# Nanobody mutations against a Cleopatravirinae tail fiber protein

This site on the Cleopatravirinae tail fiber protein mixes grease with charge. Leucines and aromatic rings on its helices and strands lie beside acidic side chains and a lysine, so a binder must cover nonpolar surface while accommodating charged neighbors.

Target: MISIDQVPVELSKAKGKLDNAKSDLSAFDLNAPVDKVKVFIDCIDGWVLVEHAVLRALLVDEVNKAQAAFDELDELNTLLNNTLNDALKGK

Starting nanobody (VHH): QVQLVESGGGLVQAEGSLRLSCLVSGDSFFLYIKGWYRQAPGKQREFVARIAFLNRTNYADSVRGRFTISKDNSKKTLYLQMGSLQPEDTAVYYCRLEDDGDYWGQGTQVTVSS

Folding the sequences together gives this model.
């Protein structure tokens, strides 16, 4: 559960996660081998050889999830600010 | 060829903070497993922190909650933010990259005085 006073903090965190996800996808597109890519998977503590397209899809999915989380918090933050502005102007 | 240059070590009082940096030169930064290890005098080198695919991080129990690993793809730099430092954290800290090869920096000394 997120309180109203935590919304700006959580929005800033979501922006950071979104920026990192976009940076990773961009770096992957610039640098990754075209066929198969060797990656370390933390939960199995081991290296796995993965298709370029599969890894790219995972990175795109991470961007999409981070974008959705950011958009939700951004929308909430905007609503809260508009409500405050309306109260100040009309009251 | 990949080269790693650590910086940011030094002498700090207990409960203090330091940020270590590891600048990576070479062709690729993104796909490597990036981590920090440390070696205290008379002890074996031990794992400190790792950042892997999708920014998944892992920490040694002794540093969890006090240290934060991070990276900057554009600067090809790995960071270790160390907070609430204790004399037991005194060690030479090494950055490490894993790929087809295994790359280590030369290390940076961190000394925590009481």
């Amino acid at each position: 559960m997120i309180s109203i006073d935590q919304v700006p903090v959580e929005l800033s965190k979501a922006k950071g996660k979104l920026d990192n996800a976009k940076s990773d996808l961009s770096a992957f597109d610039l640098n990754a081998p075209v066929d198969k890519v060797k990656v370390f998977i933390d939960c199995i503590d081991g290296w796995v050889l993965v298709e370029h397209a599969v890894l790219r899809a995972l990175l795109v999915d991470e961007v999409n999830k981070a974008q959705a989380a950011f958009d939700e918090l951004d929308e909430l933050n905007t609503l809260l600010n508009n409500t405050l502005n309306d109260a100040l102007k009309g009251k | 060829q990949v080269q790693l240059v650590e910086s940011g070590g030094g002498l700090v009082q207990a409960e203090g903070s330091l940020r270590l940096s590891c600048l990576v030169s070479g062709d690729s930064f993104f796909l490597y497993i990036k981590g920090w290890y440390r070696q205290a005098p008379g002890k074996q080198r031990e794992f400190v922190a790792r950042i892997a695919f999708l920014n998944r991080t892992n920490y040694a129990d002794s540093v969890r909650g006090r240290f934060t690993i991070s990276k900057d793809n554009s600067k090809k730099t790995l960071y270790l933010q160390m907070g609430s430092l204790q004399p037991e954290d005194t060690a030479v800290y090494y950055c490490r990259l894993e790929d087809d090869g295994d790359y280590w920096g030369q290390g940076t000394q961190v000394t925590v005085s009481s």

Numbering runs sequentially along each chain, without an antibody scheme. All structures and binding changes here are computed, not measured. Each mutant is built on and compared with the parent, the best design up to that point. Mutated residues belong to the nanobody, and their contact partners to the target.

## Phe30Val + Phe53Met + Leu54Asn + Asn55Tyr

In CDR1, Phe30 lies against target Asp24, Ala27, Phe28 and Leu59. In CDR2, Phe53 covers target Val39, Leu55, Leu58 and Leu59, Leu54 meets Glu62, and Asn55 hydrogen-bonds to Asp24. Predicted binding is impaired. The mutant cannot be placed reliably, though losing both rings plausibly costs nonpolar contact.

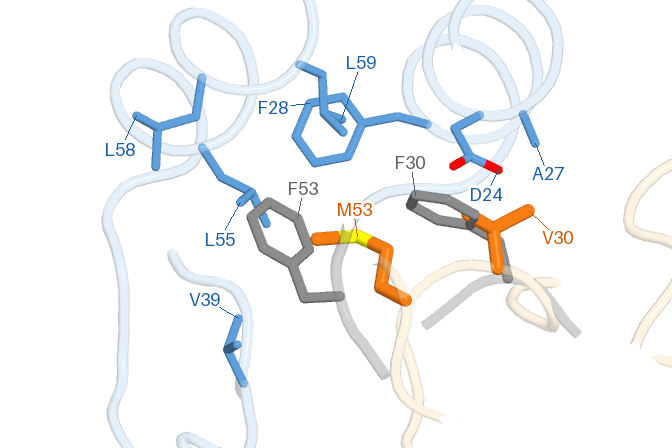
Phe53Met and Phe30Val near target Phe28, Leu55 and Leu59, with old side chains gray, new ones orange and target residues blue. In every panel, a dashed line is a polar contact in that particular model; the text goes by what most predictions agree on, which may be fewer bonds.

## Phe30Leu + Leu31Phe + Ile33Val + Asp99Tyr

Beside Phe30, Leu31 touches target Ala32, Pro33 and Val37, and Ile33 meets Phe40 and Trp47. CDR3's Asp99 grazes Lys38 and Trp47. Predicted affinity is raised, and this mutant becomes the parent.

Leu30 keeps Asp24, Ala27 and Phe28, Val33 keeps both aromatic partners, and Phe31 reaches target Phe28, Asn31, Ala32 and Val37. Tyr99 rests against Lys38 and Trp47, with a backbone hydrogen bond to Lys38. The added rings may cover these patches more fully, but no mutation is isolated.

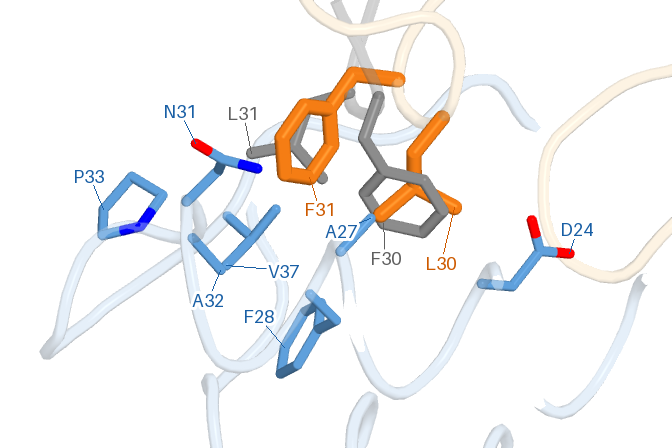
Leu31Phe and Phe30Leu near target Phe28, Asn31 and Val37.

## Arg50Asn + Phe53Val

CDR2's Arg50 leans on target Phe40 and forms salt bridges with Asp42 and Asp45, while Phe53 covers Val39, Leu55 and Leu59. Computed affinity goes down. Asn50 makes no lasting contact and Val53 only brushes Val39 and Leu59, suggesting losses of both charge pairing and packing.

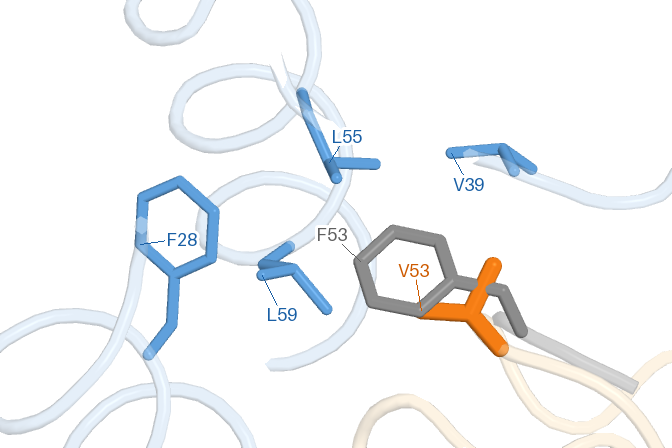
Phe53Val near target Val39, Leu55 and Leu59.

## Phe53Leu + Glu98Leu

Phe53 occupies that same aliphatic patch, and CDR3's Glu98 lies against target Trp47. Predicted binding is better, and both mutations carry forward. Leu53 retains only target Leu55, Leu98 stays on Trp47, and nanobody Arg56 gains a hydrogen bond to the Phe40 backbone. Leucine may suit the indole better than a carboxylate does.

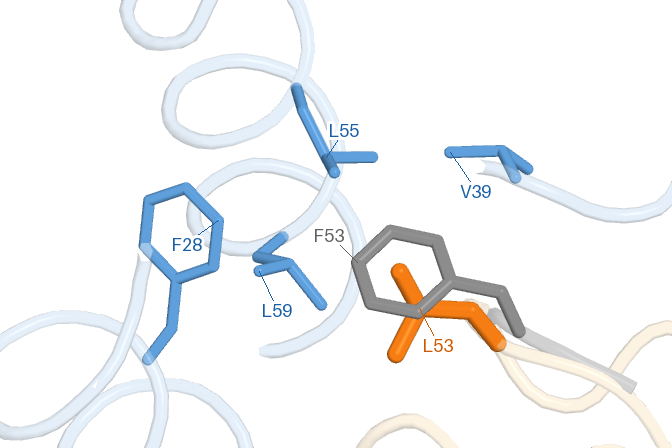
Phe53Leu near target Val39, Leu55 and Leu59.

## Phe31Leu + Leu53Pro + Arg56Lys + Leu98Gly

Phe31 covers the patch around target Phe28 and Val37, Leu53 meets Leu55, Arg56 bonds to the Phe40 backbone, and Leu98 touches Trp47. Predicted affinity is greatly diminished. No dependable pose emerges, but proline and glycine could disturb the loops while removing packing.

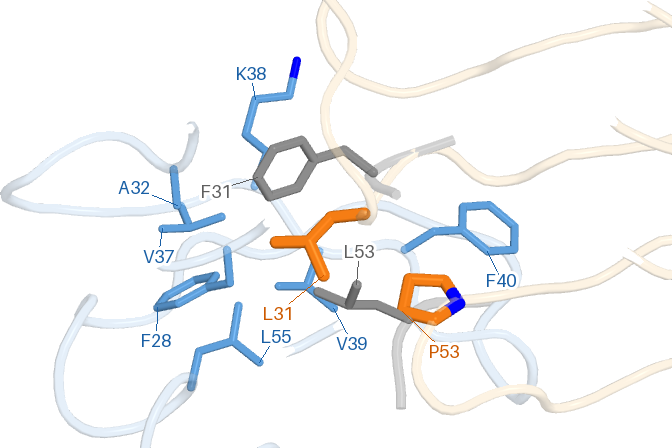
Phe31Leu and Leu53Pro near target Phe28, Val37 and Leu55.

## Leu30Phe + Arg50Ala + Leu54Arg + Tyr99Leu

Leu30 touches target Asp24, Ala27 and Phe28, and Arg50 pairs with Asp42. Leu54 now sits on target Leu55, Leu58 and Leu59, and Tyr99 on Lys38 and Trp47. The predicted effect is strongly unfavorable. Placement is uncertain, though deleting a salt bridge and putting charge among leucines are plausible costs.

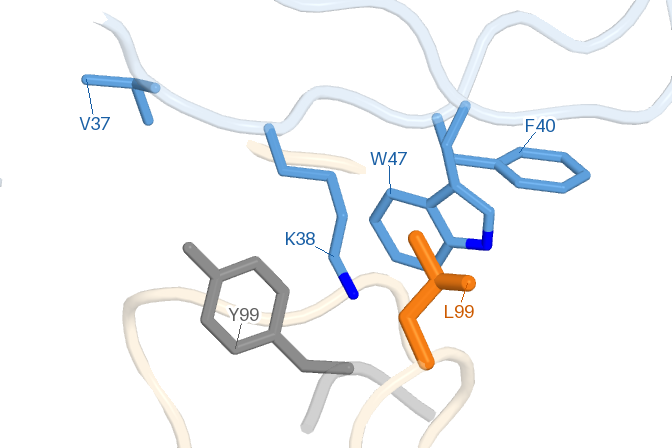
Tyr99Leu near target Lys38 and Trp47, with the mutant laid onto the parent's pose.

## Leu30Gln + Arg50Met

Leu30 rests on the target helix at Asp24, Ala27 and Phe28, while Arg50 engages Phe40 and Asp42. Predicted binding is severely impaired. Gln30 keeps only Ala27, and Met50 touches Phe40 but cannot form the salt bridge. Both losses probably contribute.

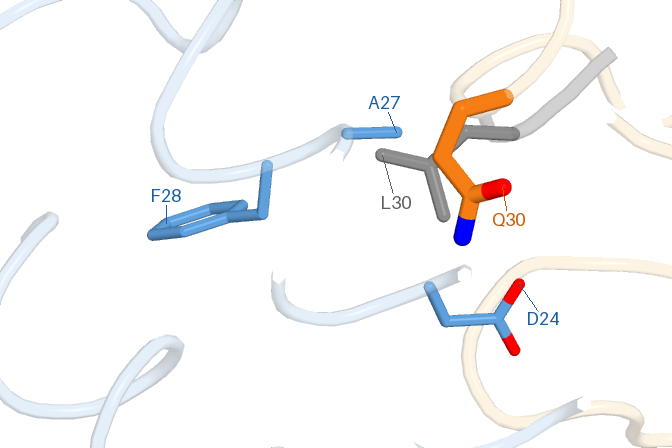
Leu30Gln near target Asp24, Ala27 and Phe28.

## Leu30Tyr + Val33Glu + Leu53Ile + Leu98Gly

Leu30 holds that helix, Val33 touches target Phe40 and Trp47, Leu53 meets Leu55, and Leu98 lies on Trp47. Modelled affinity is sharply lowered. Ile53 keeps its partner, but Tyr30 shifts to target Ala27 and Asn31, and Gly98 hardly reaches Trp47. Glu33 retains both rings while approaching Asp42, which likely repels it.

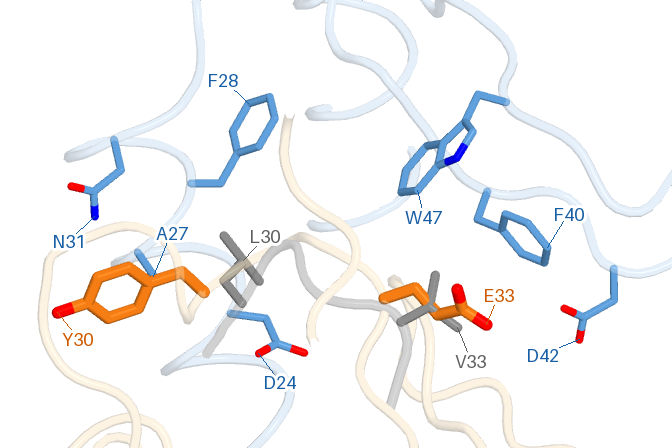
Leu30Tyr and Val33Glu near target Ala27, Asn31, Phe40 and Asp42.

## Leu30Phe + Tyr99Asp

These reversions replace Leu30, on target Asp24, Ala27 and Phe28, and Tyr99, on Lys38 and Trp47. Computed affinity falls. Phe30 has the same partners, whereas Asp99 loses the backbone bond and most of the packing, making it the likelier cause. A salt bridge from nanobody Asp100 to Lys38 apparently cannot compensate.

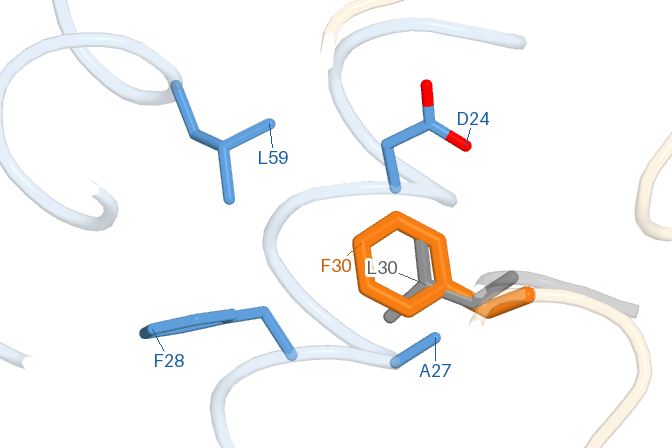
Leu30Phe near target Asp24, Ala27 and Phe28.

## Leu30Tyr + Leu54Phe + Asn58Leu + Tyr99Asn

Leu30 lies by target Phe28, Leu54 on the helical leucines, Asn58 against Asp42, and Tyr99 over Lys38 and Trp47. Predicted binding is much worse.

Tyr30 keeps its partners, Phe54 trades target Leu55 for Glu62, and the nanobody's new Leu58 finds no stable contact. Asn99 hydrogen-bonds to Lys38 and still touches Trp47. Nanobody Arg56 and Lys71 lose hydrogen bonds, so the cost may be widely spread.

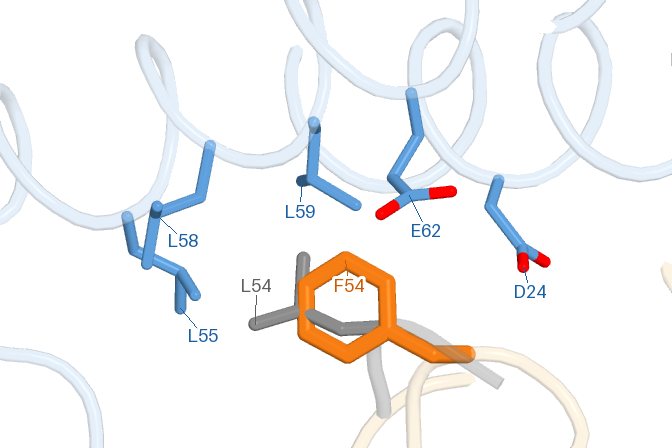
Leu54Phe near target Leu58, Leu59 and Glu62.

## Phe31Gln + Asn55Tyr

Phe31 contacts target Phe28, Asn31, Ala32 and Val37, while Asn55 just brushes Asp24. Expected affinity is greatly diminished. The mutant lacks a trustworthy pose, but glutamine seems a poor substitute for a ring on this largely nonpolar patch.

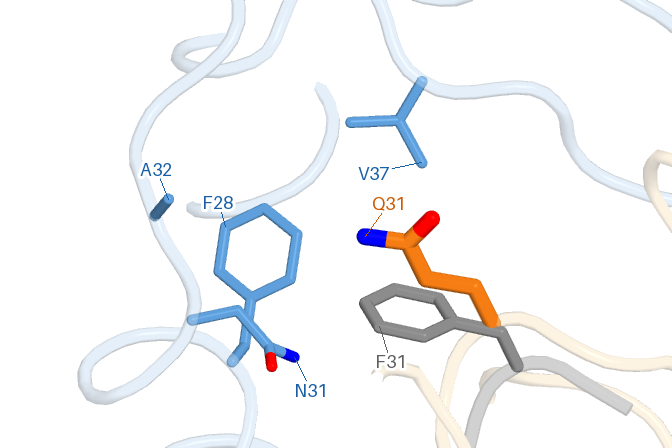
Phe31Gln near target Phe28, Asn31, Ala32 and Val37.

## Ser28Val + Leu30Ile + Leu53Phe + Tyr99Asp

CDR1's Ser28 has no regular partner. Leu30 lies by target Phe28, Leu53 on Leu55, and Tyr99 on Lys38 and Trp47. The predicted effect is unfavorable. Val28 grazes target Asn31, Ile30 adds Leu59, and Phe53 adds Val39 and Leu58. These gains may be outweighed by Asp99's scant contact and the loss of nanobody Arg56's hydrogen bond.

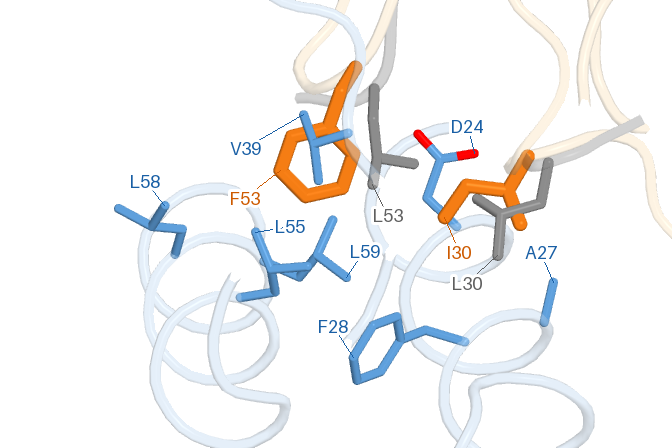
Leu30Ile and Leu53Phe near target Phe28, Val39, Leu55 and Leu59.

## Leu30Phe + Val33Ala + Leu98Glu + Tyr99Asp

Leu30 sits against the helix bearing target Phe28, while Val33, Leu98 and Tyr99 all touch Trp47. Predicted binding is severely impaired. No credible complex results, perhaps because the indole's nonpolar partners become smaller or acidic all at once.

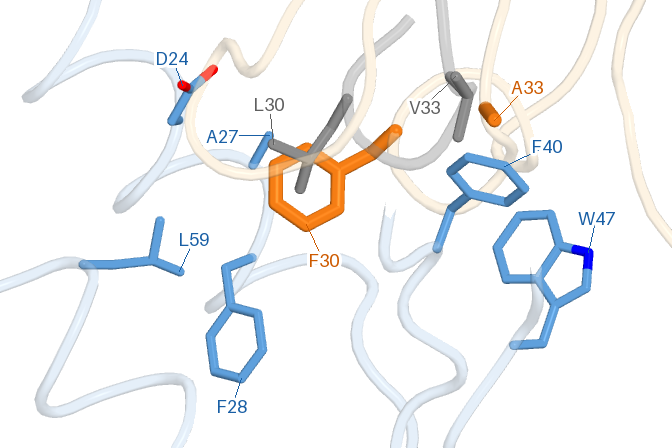
Leu30Phe and Val33Ala near target Phe28, Phe40 and Trp47.

## Val33Lys + Tyr99Leu

Val33 meets target Phe40 and Trp47, and Tyr99 meets Lys38 and Trp47. Modelled affinity is lowered. Both replacements keep these partners, and Leu99 keeps the backbone bond, so the contacts explain little. Charge beside the rings or lost aromatic surface could matter.

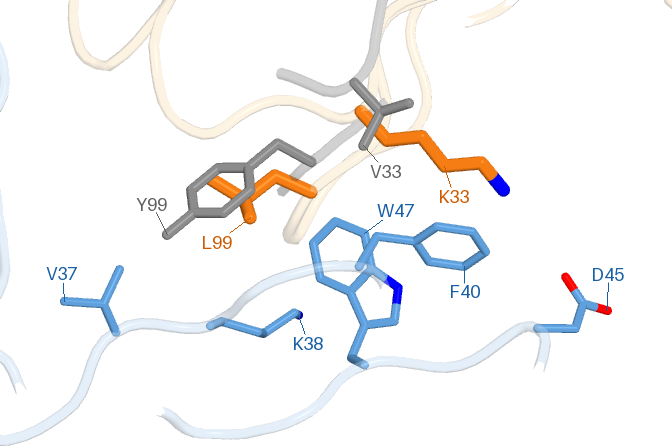
Tyr99Leu and Val33Lys near target Lys38, Phe40 and Trp47.

## Ser28Asn + Arg50Lys

Ser28 makes no consistent contact, while Arg50 leans on target Phe40 and pairs with Asp42. Computed affinity goes up, and this mutant becomes the parent.

Asn28 remains unengaged, and Lys50 keeps the salt bridge without the Phe40 packing. Nanobody Asn55 and Asn73 gain hydrogen bonds to Asp24 and Ser23, respectively, while Lys71 loses one to Asn20. A small repositioning may help, but the cause is unclear.

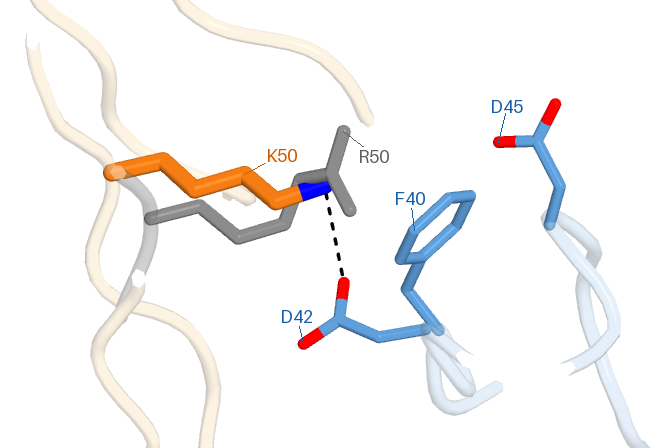
Arg50Lys near target Phe40, Asp42 and Asp45.

## Leu30Phe + Phe31Met + Leu53Gln + Leu54Ala

Leu30 and Phe31 flank target Phe28, Leu53 touches Leu55, and Leu54 covers Leu58 and Leu59. Predicted binding is worse. Phe30 loses Asp24, Met31 disengages, and Ala54 keeps only Leu58. Gln53 hydrogen-bonds to the backbone of Lys38 and Phe40, apparently too little to repay the lost packing.

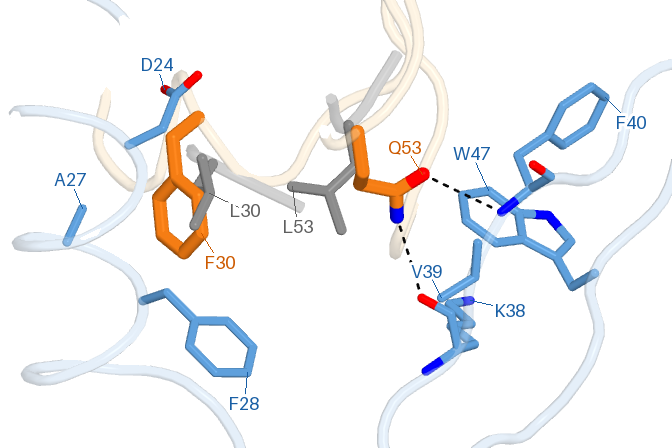
Leu30Phe and Leu53Gln near target Phe28, Lys38 and Phe40.

## Leu30Phe + Phe31Leu + Asn55Gly + Leu98Glu

Leu30 and Phe31 both contact target Phe28, Asn55 hydrogen-bonds to Asp24, and Leu98 rests on Trp47. Predicted affinity is greatly diminished. The pose is unresolved, though undoing earlier packing changes while removing a hydrogen-bonding side chain could account for the drop.

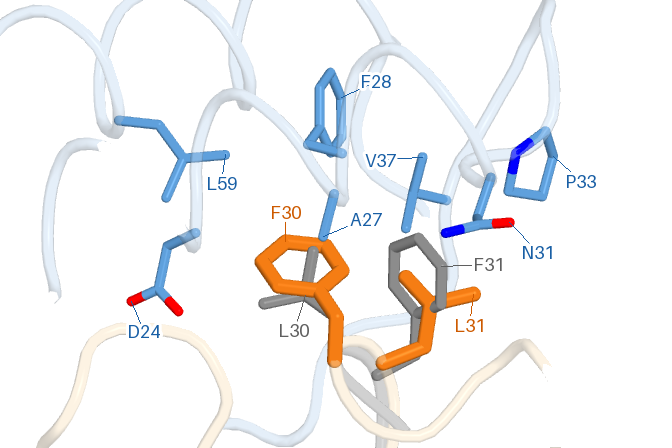
Leu30Phe and Phe31Leu near target Asp24, Phe28 and Val37.

## What the predictions favor

The best design carries Ser28Asn + Phe30Leu + Leu31Phe + Ile33Val + Arg50Lys + Phe53Leu + Glu98Leu + Asp99Tyr. Its predicted binding is far better than the starting nanobody's, with moderate confidence in the modelled interface.

Final sequence: QVQLVESGGGLVQAEGSLRLSCLVSGDNFLFYVKGWYRQAPGKQREFVAKIALLNRTNYADSVRGRFTISKDNSKKTLYLQMGSLQPEDTAVYYCRLLYDGDYWGQGTQVTVSS

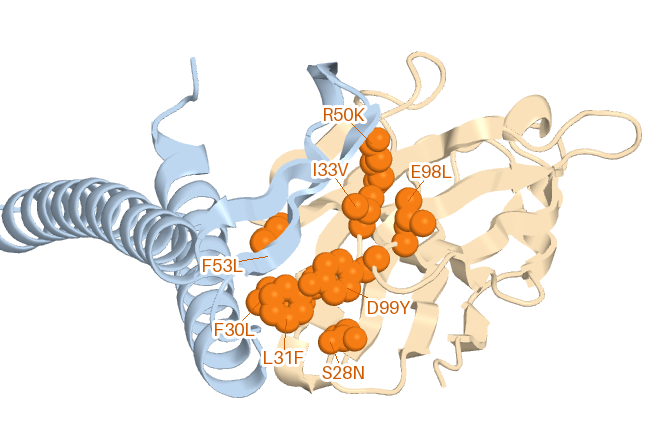
The whole final complex, with the target pale blue, the nanobody pale orange and side chains that differ from the start as orange spheres.

Because mutations always come in groups, single-position preferences are inferences. The predictions favor nonpolar cover in three areas. Nanobody Leu30 and aromatic Phe31 address the surface from target Phe28 to Val37. Leu53 and Leu54 meet target Leu55, Leu58 and Leu59. Val33, Leu98 and aromatic Tyr99 gather around target Trp47, with Tyr99 also engaging Lys38.

Around these patches, the models favor a positive side chain at nanobody position 50 for target Asp42, Arg56 for the Phe40 backbone, and polar Asn55 with framework Lys71 and Asn73 for Ser23 and Asp24. The changes to avoid are neutralizing position 50, putting charge at 33, returning acids to 98 or 99, removing the ring at 31 or 99, and swapping the contacting leucines for polar or very small residues.